# Computed redesign of a minibinder against a Clostridium WYL domain-containing protein

## Target, site and starting design

The target is a WYL domain-containing protein from Clostridium; the chain used here may be one domain of a longer protein. WYL domains are named for a conserved Trp-Tyr-Leu motif and occur in many bacterial regulators.

Target sequence: MSNSGNILIDLSSHYKESLTQKIECIKTAINEQSLISFQYFYNKGEVDKIIEPYLLVFRWSSWYVLGYCLEREDFRLFKLNRLWSLICNKEYFDKRRVPEEKIEFDRYFSNEIKLTALFDVKVKYRLIEEYGIDSFTNLENGKLMFEIGFESSENLLSWVLSFGDSIEVIKPKEVCLELKRQAENILNKY

The site combines three kinds of surface. A helical stretch supplies Leu19, Thr20, Ile23, Lys27, Ile30 and Asn31. A strand, Tyr54 to Arg59, offers both greasy side chains and a free run of backbone, with Trp63 close by in sequence. Phe105 and Asp106 add an aromatic ring and a negative charge.

The binder is a 64-residue minibinder.

Starting design: RRRRRRRFGPSEFEFELDGVPFYLGLRNLTREDFFDPNNPQFAWLTEAERQRVYESYLRSLRER

Structure prediction before any mutation:
Amino acid sequence: MSNSGNILIDLSSHYKESLTQKIECIKTAINEQSLISFQYFYNKGEVDKIIEPYLLVFRWSSWYVLGYCLEREDFRLFKLNRLWSLICNKEYFDKRRVPEEKIEFDRYFSNEIKLTALFDVKVKYRLIEEYGIDSFTNLENGKLMFEIGFESSENLLSWVLSFGDSIEVIKPKEVCLELKRQAENILNKY
Amino acid sequence: RRRRRRRFGPSEFEFELDGVPFYLGLRNLTREDFFDPNNPQFAWLTEAERQRVYESYLRSLRER
């Protein structure tokens, strides 16, 4: 914590220190084979957890810890930004073998949901920024065709909605229908 | 006919830091995002650590 007397505090620096503290605690616990306990927040509320931590994963723009949940008797991913009151306990565990299916987070070149979409040229810079200059196909009508894979429909929909009306989803049809439903619901709020 | 180019880079990269395994999904992360010192998701790494991880990543790509 800075006490330098400066008027402005860099909030990004404060955020970095919080995540750093969680990662350092979890790294220590993994090395020492010690349990960690925390409050975990999700869409249905909060729950107290005690887990055996094994490894750290960065997915969907966030860090997760893979750990064996003693209550559930199974391996789970826990998002670090949803962890609160993290404590590195002095209770130790014997390592379990982690099943391979629990660490096959995303196979290279394999995706469950393949999206095909057309983009307005005004968002070309975002496609270049995120995926590179040769990531899309220029069509004769001036639109950009882009194909991408997603591991979950939630991440797909969030990504698509970030483009507003500058994207037209062609496939899969289920995504098109859900986008229409969400657009109608958004409109009805205003 | 052109060889089909994969549009997605590696979606996952494994590295180890201080004896701890890390798995890094790169689908939503650019090189610039990884090295930006103000990106809170990777600011916990030192500059030396970021460079080592990035070099290991590049080596992994050449070996695949």

In the starting model, binder strand 2 pairs with the target strand: the backbones of Pro21 and Tyr23 bond to that of Leu56, and those of Tyr23 and Gly25 to that of Phe58. Binder Phe22 and Trp44 reach target Trp63, and binder Asp18 forms a salt bridge with target Lys27.

Every structure and every verdict on binding below is computed; none has been measured. Each trial is compared with the running best, and its edits are carried forward only if it is predicted to bind better.

## Trial 1: Phe8Thr + Ala43Asp

Trial 1 makes two loop edits in the binder, Phe8Thr and Ala43Asp, and predicted binding is reduced. The starting design stays the running best. Neither Phe8 nor Ala43 has a lasting contact with the target beforehand, and the edited binder no longer settles into a reliable modelled position. The contacts therefore don't explain the loss, and the two edits can't be separated.

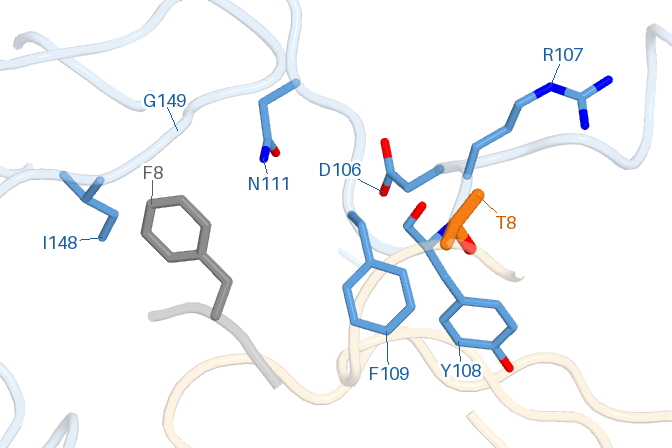
Phe8Thr in close-up, with the old side chain gray, the new one orange and target residues, including Asp106, Tyr108 and Ile148, blue. In every panel, a dashed line is a polar contact in that particular model; a bond that most other predictions lack is treated as absent in the text.

## Trial 2: Trp44Tyr

Trp44Tyr, a single loop edit, is predicted to destabilize the complex strongly, so the running best is unchanged. Binder Trp44 rests against target Thr20, Ile23 and Trp63. With Tyr there, the model gives no trustworthy placement. A likely reason is size: Tyr is still aromatic, but it is smaller than Trp and carries a polar hydroxyl.

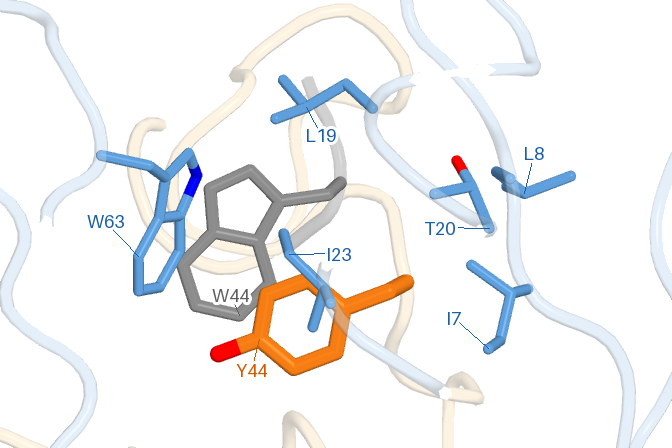
Trp44Tyr beside target Leu19, Thr20, Ile23 and Trp63.

## Trial 3: Tyr23Asp + Asn38Asp

Together, Tyr23Asp in strand 2 and Asn38Asp in a loop are computed to be highly unfavorable, and neither is kept. Binder Tyr23 lies against target Leu55, Val57 and Phe105, while its backbone pairs with Leu56 and Phe58. Asn38 has no stable contact. The edited binder has no dependable pose. Asp23 probably does much of the harm, since it puts a negative charge among greasy side chains, but the trial doesn't isolate it.

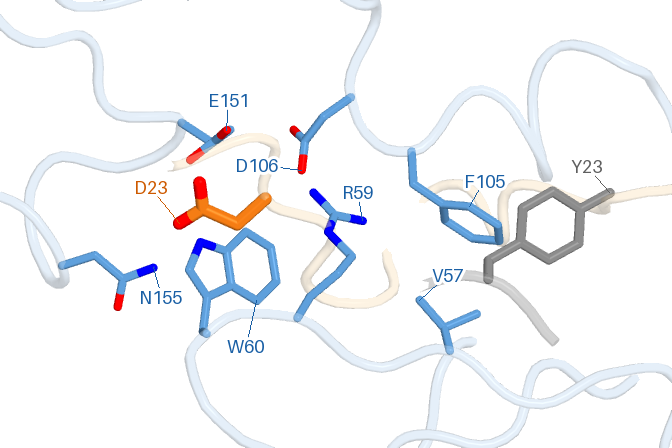
Tyr23Asp near target Val57, Arg59, Phe105 and Asp106.

## Trial 4: Asn28Leu

The loop edit Asn28Leu is predicted to impair binding, and the running best stands. Binder Asn28 makes no steady contact with the target, so no lost interaction accounts for the result. The modelled position of the edited binder is uncertain. Leu swaps a polar side chain for a greasy one, but the contacts don't show why that matters here.

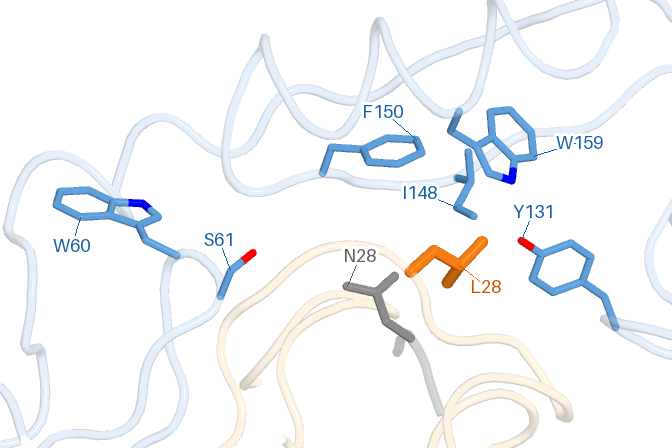
Asn28Leu with target Trp60, Ser61, Tyr131 and Phe150.

## Trial 5: Arg7Ser + Phe8Met + Phe42Tyr

With three loop edits, Arg7Ser, Phe8Met and Phe42Tyr, predicted binding is reduced, and the design is set aside. Only Phe42 has steady contacts beforehand, against target Phe58 and Trp63. Tyr keeps the ring but adds a polar hydroxyl, which may suit that greasy contact less well. Arg7 and Phe8 change too, and the new pose is unreliable, so the cause stays open.

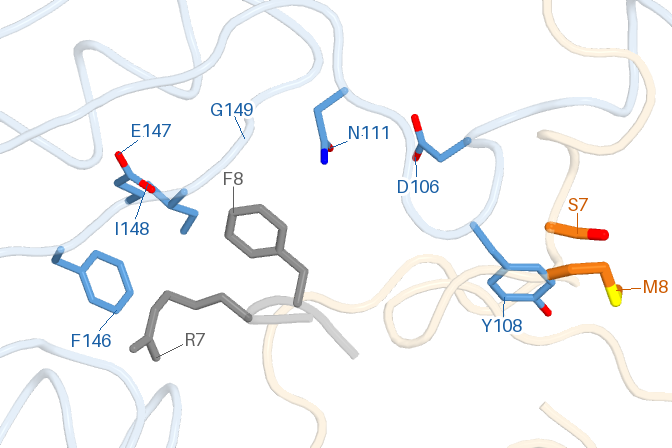
Arg7Ser and Phe8Met near target Asp106, Tyr108, Phe146 and Glu147.

## Trial 6: Gly9Lys + Gln41Ala

Gly9Lys and Gln41Ala, both in loops, are together predicted to improve binding, and the edited design becomes the running best. Lys9 only grazes target Asp106, though their opposite charges are compatible. Ala41 still touches target Phe58. The backbone bond that Gln41 made to Trp63 is now made by the backbone of neighboring Pro40, which also rests on Phe58.

The binder shifts as a whole, and contacts from Glu12 to Phe105 and from Phe42 to Phe58 are lost. One inference is that small, nonpolar Ala suits the spot beside Phe58 better than polar Gln, but the gain belongs to the pair.

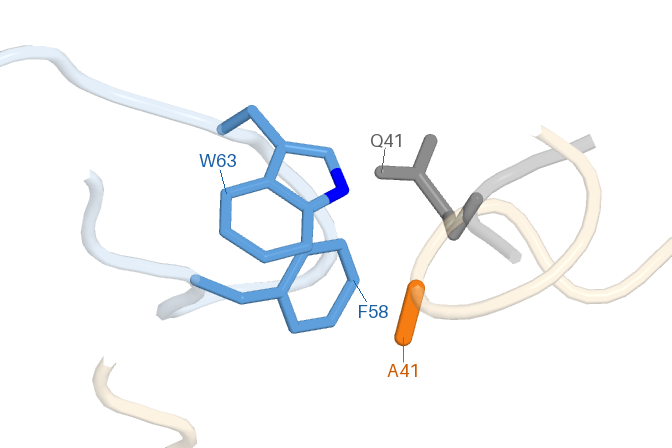
Gln41Ala beside target Phe58 and Trp63.

## Trial 7: Leu17Trp + Val20Leu + Ala41Gly

Leu17Trp in strand 1, Val20Leu in strand 2 and Ala41Gly in a loop are jointly predicted to destabilize the complex by a wide margin. The running best remains. Val20 had been in contact with target Lys27, Ile30 and Asn31, Leu17 had only brushed Lys27, and Ala41 had touched Phe58. No confident arrangement replaces these. Size changes at all three positions, so any of them could contribute.

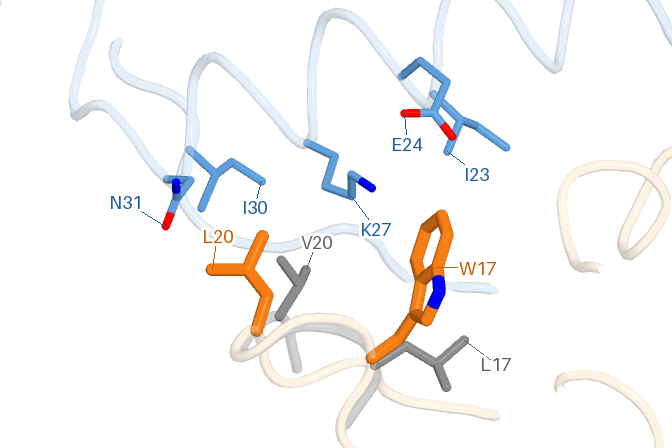
Leu17Trp and Val20Leu facing target Ile23, Lys27, Ile30 and Asn31.

## Trial 8: Glu12His + Leu17Trp + Pro40Val

For Glu12His and Leu17Trp in strand 1 with Pro40Val in a loop, predicted binding is essentially unchanged, so the edits are not carried forward. His12 removes a negative charge that sat near target Asp106, but makes no stable contact itself. Trp17 now lies firmly on target Lys27. Val40 keeps the contact with Phe58 and the backbone bond to Trp63, and adds Tyr15. These extra contacts bring no predicted net gain. Trp17 is evidently tolerated in this combination, so it alone is an unlikely cause of the collapse in trial 7.

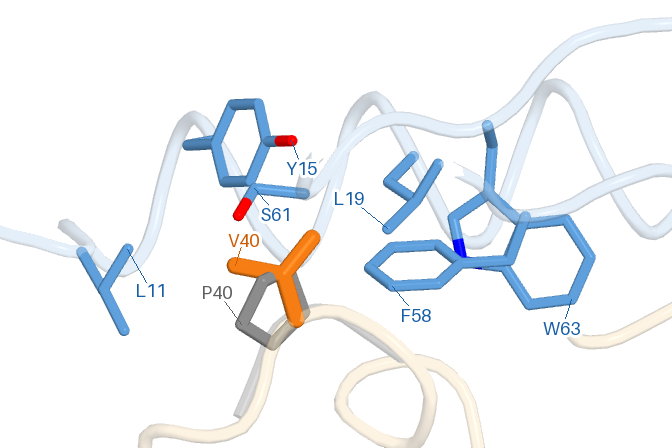
Pro40Val with target Tyr15, Phe58 and Trp63.

## Trial 9: Leu24Lys + Ala41Glu + Ala43Asn

The combination of Leu24Lys in strand 2 with Ala41Glu and Ala43Asn in a loop is computed to be severely unfavorable, and the running best holds. Binder Leu24 had rested on target Phe58 and Trp63, Ala41 on Phe58, and Ala43 on Lys16. The model can't place the edited binder with confidence. Two charged side chains in place of nonpolar ones beside Phe58 are a plausible reason, although the edits aren't tested singly.

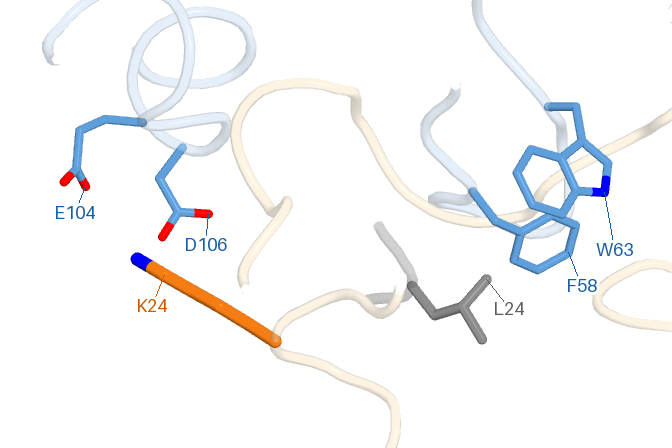
Leu24Lys near target Phe58, Trp63, Glu104 and Asp106.

## Trial 10: Ala41Gly

Made alone, the loop edit Ala41Gly is predicted to impair binding, and Ala41 is retained. Gly41 loses the side-chain contact with target Phe58, although its backbone now bonds to Trp63. The pose moves: binder Phe42 gains Phe58 and the backbone of Asp18 bonds to Asn31, while Val20 loses Asn31, Phe22 loses Ile23 and Leu26 loses Phe58. Gly has no side chain to cover Phe58, which probably contributes.

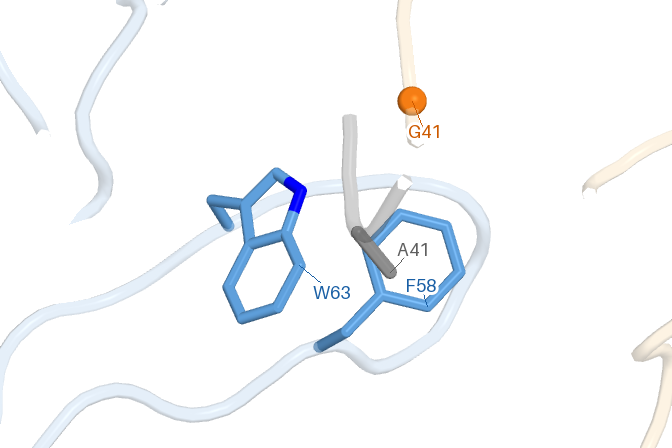
Ala41Gly beside target Phe58 and Trp63.

## Trial 11: Glu14Trp

Glu14Trp, a single edit in strand 1, is computed to be favorable, and it gives a new running best. Glu14 had no lasting contact with the target. Trp14 lies against target Leu55 and Phe105, and the binder adjusts its position. The likely reason is polarity and size: a large aromatic side chain suits these greasy neighbors better than a charged one.

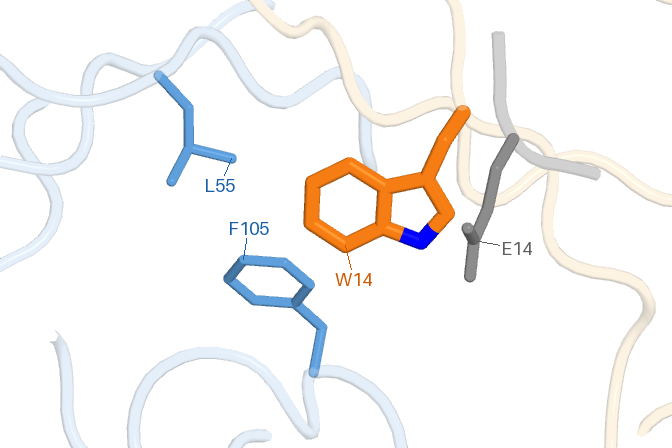
Glu14Trp beside target Leu55 and Phe105.

## Trial 12: Trp44His

The loop edit Trp44His leaves predicted binding reduced, so Trp44 stays. His44 still touches the same target residues, Thr20, Ile23 and Trp63, in a shifted pose. The list of contacts therefore can't explain the drop. His is smaller and more polar than Trp, and probably fills this greasy spot less well.

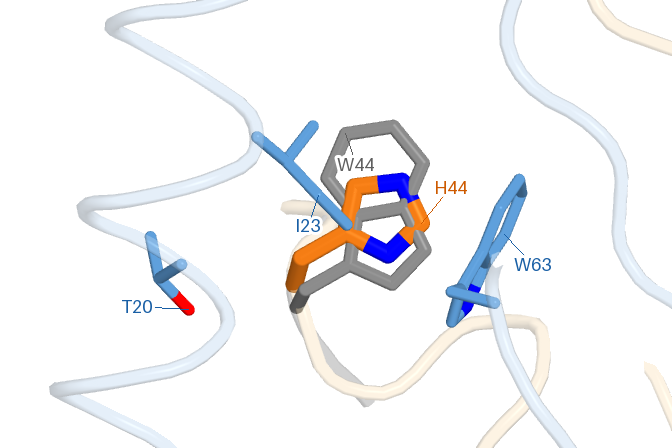
Trp44His with target Thr20, Ile23 and Trp63.

## Trial 13: Arg7Asn + Trp44Leu

Arg7Asn and Trp44Leu, both loop edits, are together predicted to impair binding greatly, and neither is adopted. Position 7 has no steady contact before or after. Leu44 keeps Thr20, Ile23 and Trp63 and even adds target Lys16 and Leu19, yet the result is much worse. Leu is greasy but smaller than Trp and has no ring, so loss of bulk is again a reasonable inference.

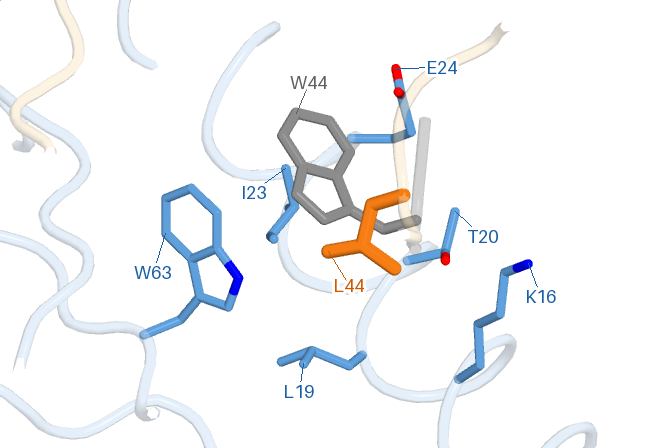
Trp44Leu among target Lys16, Leu19, Thr20, Ile23 and Trp63.

## Trial 14: Phe22Ile

Phe22Ile in strand 2 is predicted to destabilize the complex, and the running best keeps Phe22. Ile22 still meets target Leu56 and Trp63 but loses Ile23 and Lys27. In the shifted pose, binder Asp18 gains a contact with Lys27 and binder Tyr23 a hydrogen bond to Asp106, but these don't compensate. The smaller, non-aromatic side chain probably covers less of the site.

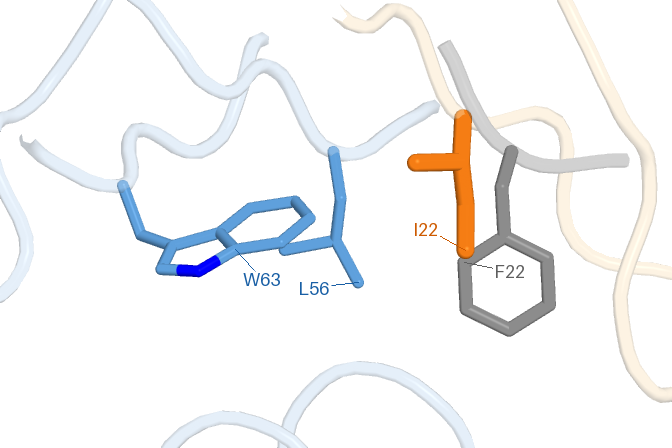
Phe22Ile beside target Leu56 and Trp63.

## Trial 15: Arg6Phe

With the loop edit Arg6Phe, predicted binding is about level with the running best, so Arg6 is kept. Arg6 had no steady contact, whereas Phe6 reaches target Tyr54, Leu55, Val98 and Ile103, and binder Phe8 also gains Leu55. In exchange, Trp14 loses Leu55, Pro21 loses its backbone pairing with Leu56, and Ala43 loses Lys16. The new greasy contacts seem to be offset by those losses.

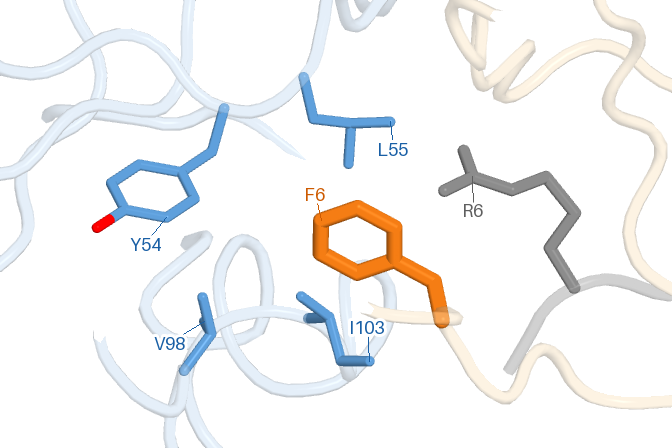
Arg6Phe with target Tyr54, Leu55, Val98 and Ile103.

## Trial 16: Tyr23Val + Gly25Ile + Leu45Met

Tyr23Val and Gly25Ile in strand 2, with Leu45Met in a loop, are together predicted to stabilize the complex by a large margin, and the design becomes the running best. Val23 touches target Leu55, Val57 and Phe105, and keeps the backbone pairing with Leu56 and Phe58. Ile25 keeps its backbone bond to Phe58, gives up one to Arg59, and places a new side chain on Arg59 and Phe105. Met45, like Leu45, has no steady contact.

Elsewhere, binder Asp18 contacts Lys27 and Glu49 forms a salt bridge with it, while Pro37 and Ala43 lose Lys16. Added greasy surface at position 25 is a likely contributor, but the edits aren't separated.

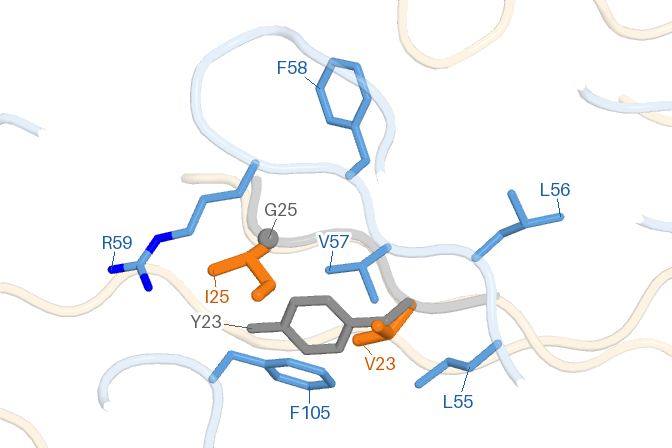
Tyr23Val and Gly25Ile along target Leu55, Val57, Arg59 and Phe105.

## The final design

The overall best is the design from trial 16, predicted to bind far better than the start. It carries Gly9Lys, Glu14Trp, Tyr23Val, Gly25Ile, Gln41Ala and Leu45Met.

Final sequence: RRRRRRRFKPSEFWFELDGVPFVLILRNLTREDFFDPNNPAFAWMTEAERQRVYESYLRSLRER

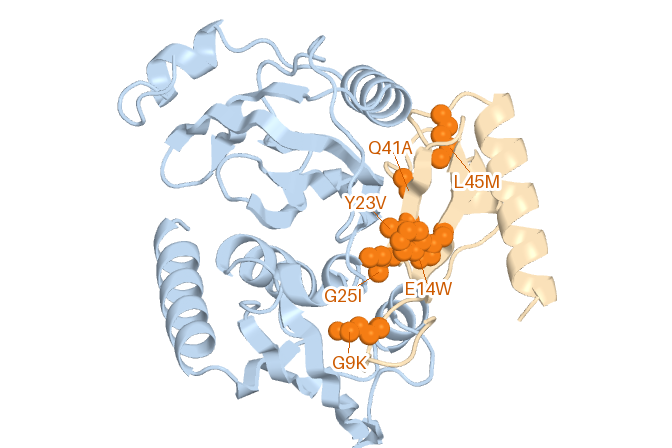
The whole final complex, with the target pale blue, the binder pale orange and side chains that differ from the start shown as orange spheres.

## What this target wants from a binder

The predictions favor a binder strand paired with target Leu56 and Phe58, carrying greasy side chains. At position 22, Phe is favored over Ile. At 23 and 25, Val and Ile belong to a much improved combination, while Asp at 23 appears in a failed one. Trp at 14, tested alone, is favored against Leu55 and Phe105.

Position 44 calls for Trp, beside Thr20, Ile23 and Trp63. Tyr and His are each worse alone, and Leu is worse alongside Arg7Asn; similar contacts don't make up for the change. Position 41 favors Ala over Gly next to Phe58. Gln is also less favored there, though that comparison includes Gly9Lys.

Charge seems best kept for charged partners. In the final model, binder Asp18 and Glu49 pair with Lys27, and Lys9 pairs with Asp106, but none of these pairs is tested by itself. Charges facing Phe58, Trp63 or Phe105 are best avoided, as the combinations with Lys24 and Glu41 or with Asp23 suggest.

Two cautions remain. New contacts alone don't guarantee a gain, as Arg6Phe shows. Positions without steady contacts can still matter, as Asn28Leu shows for reasons the contacts don't reveal.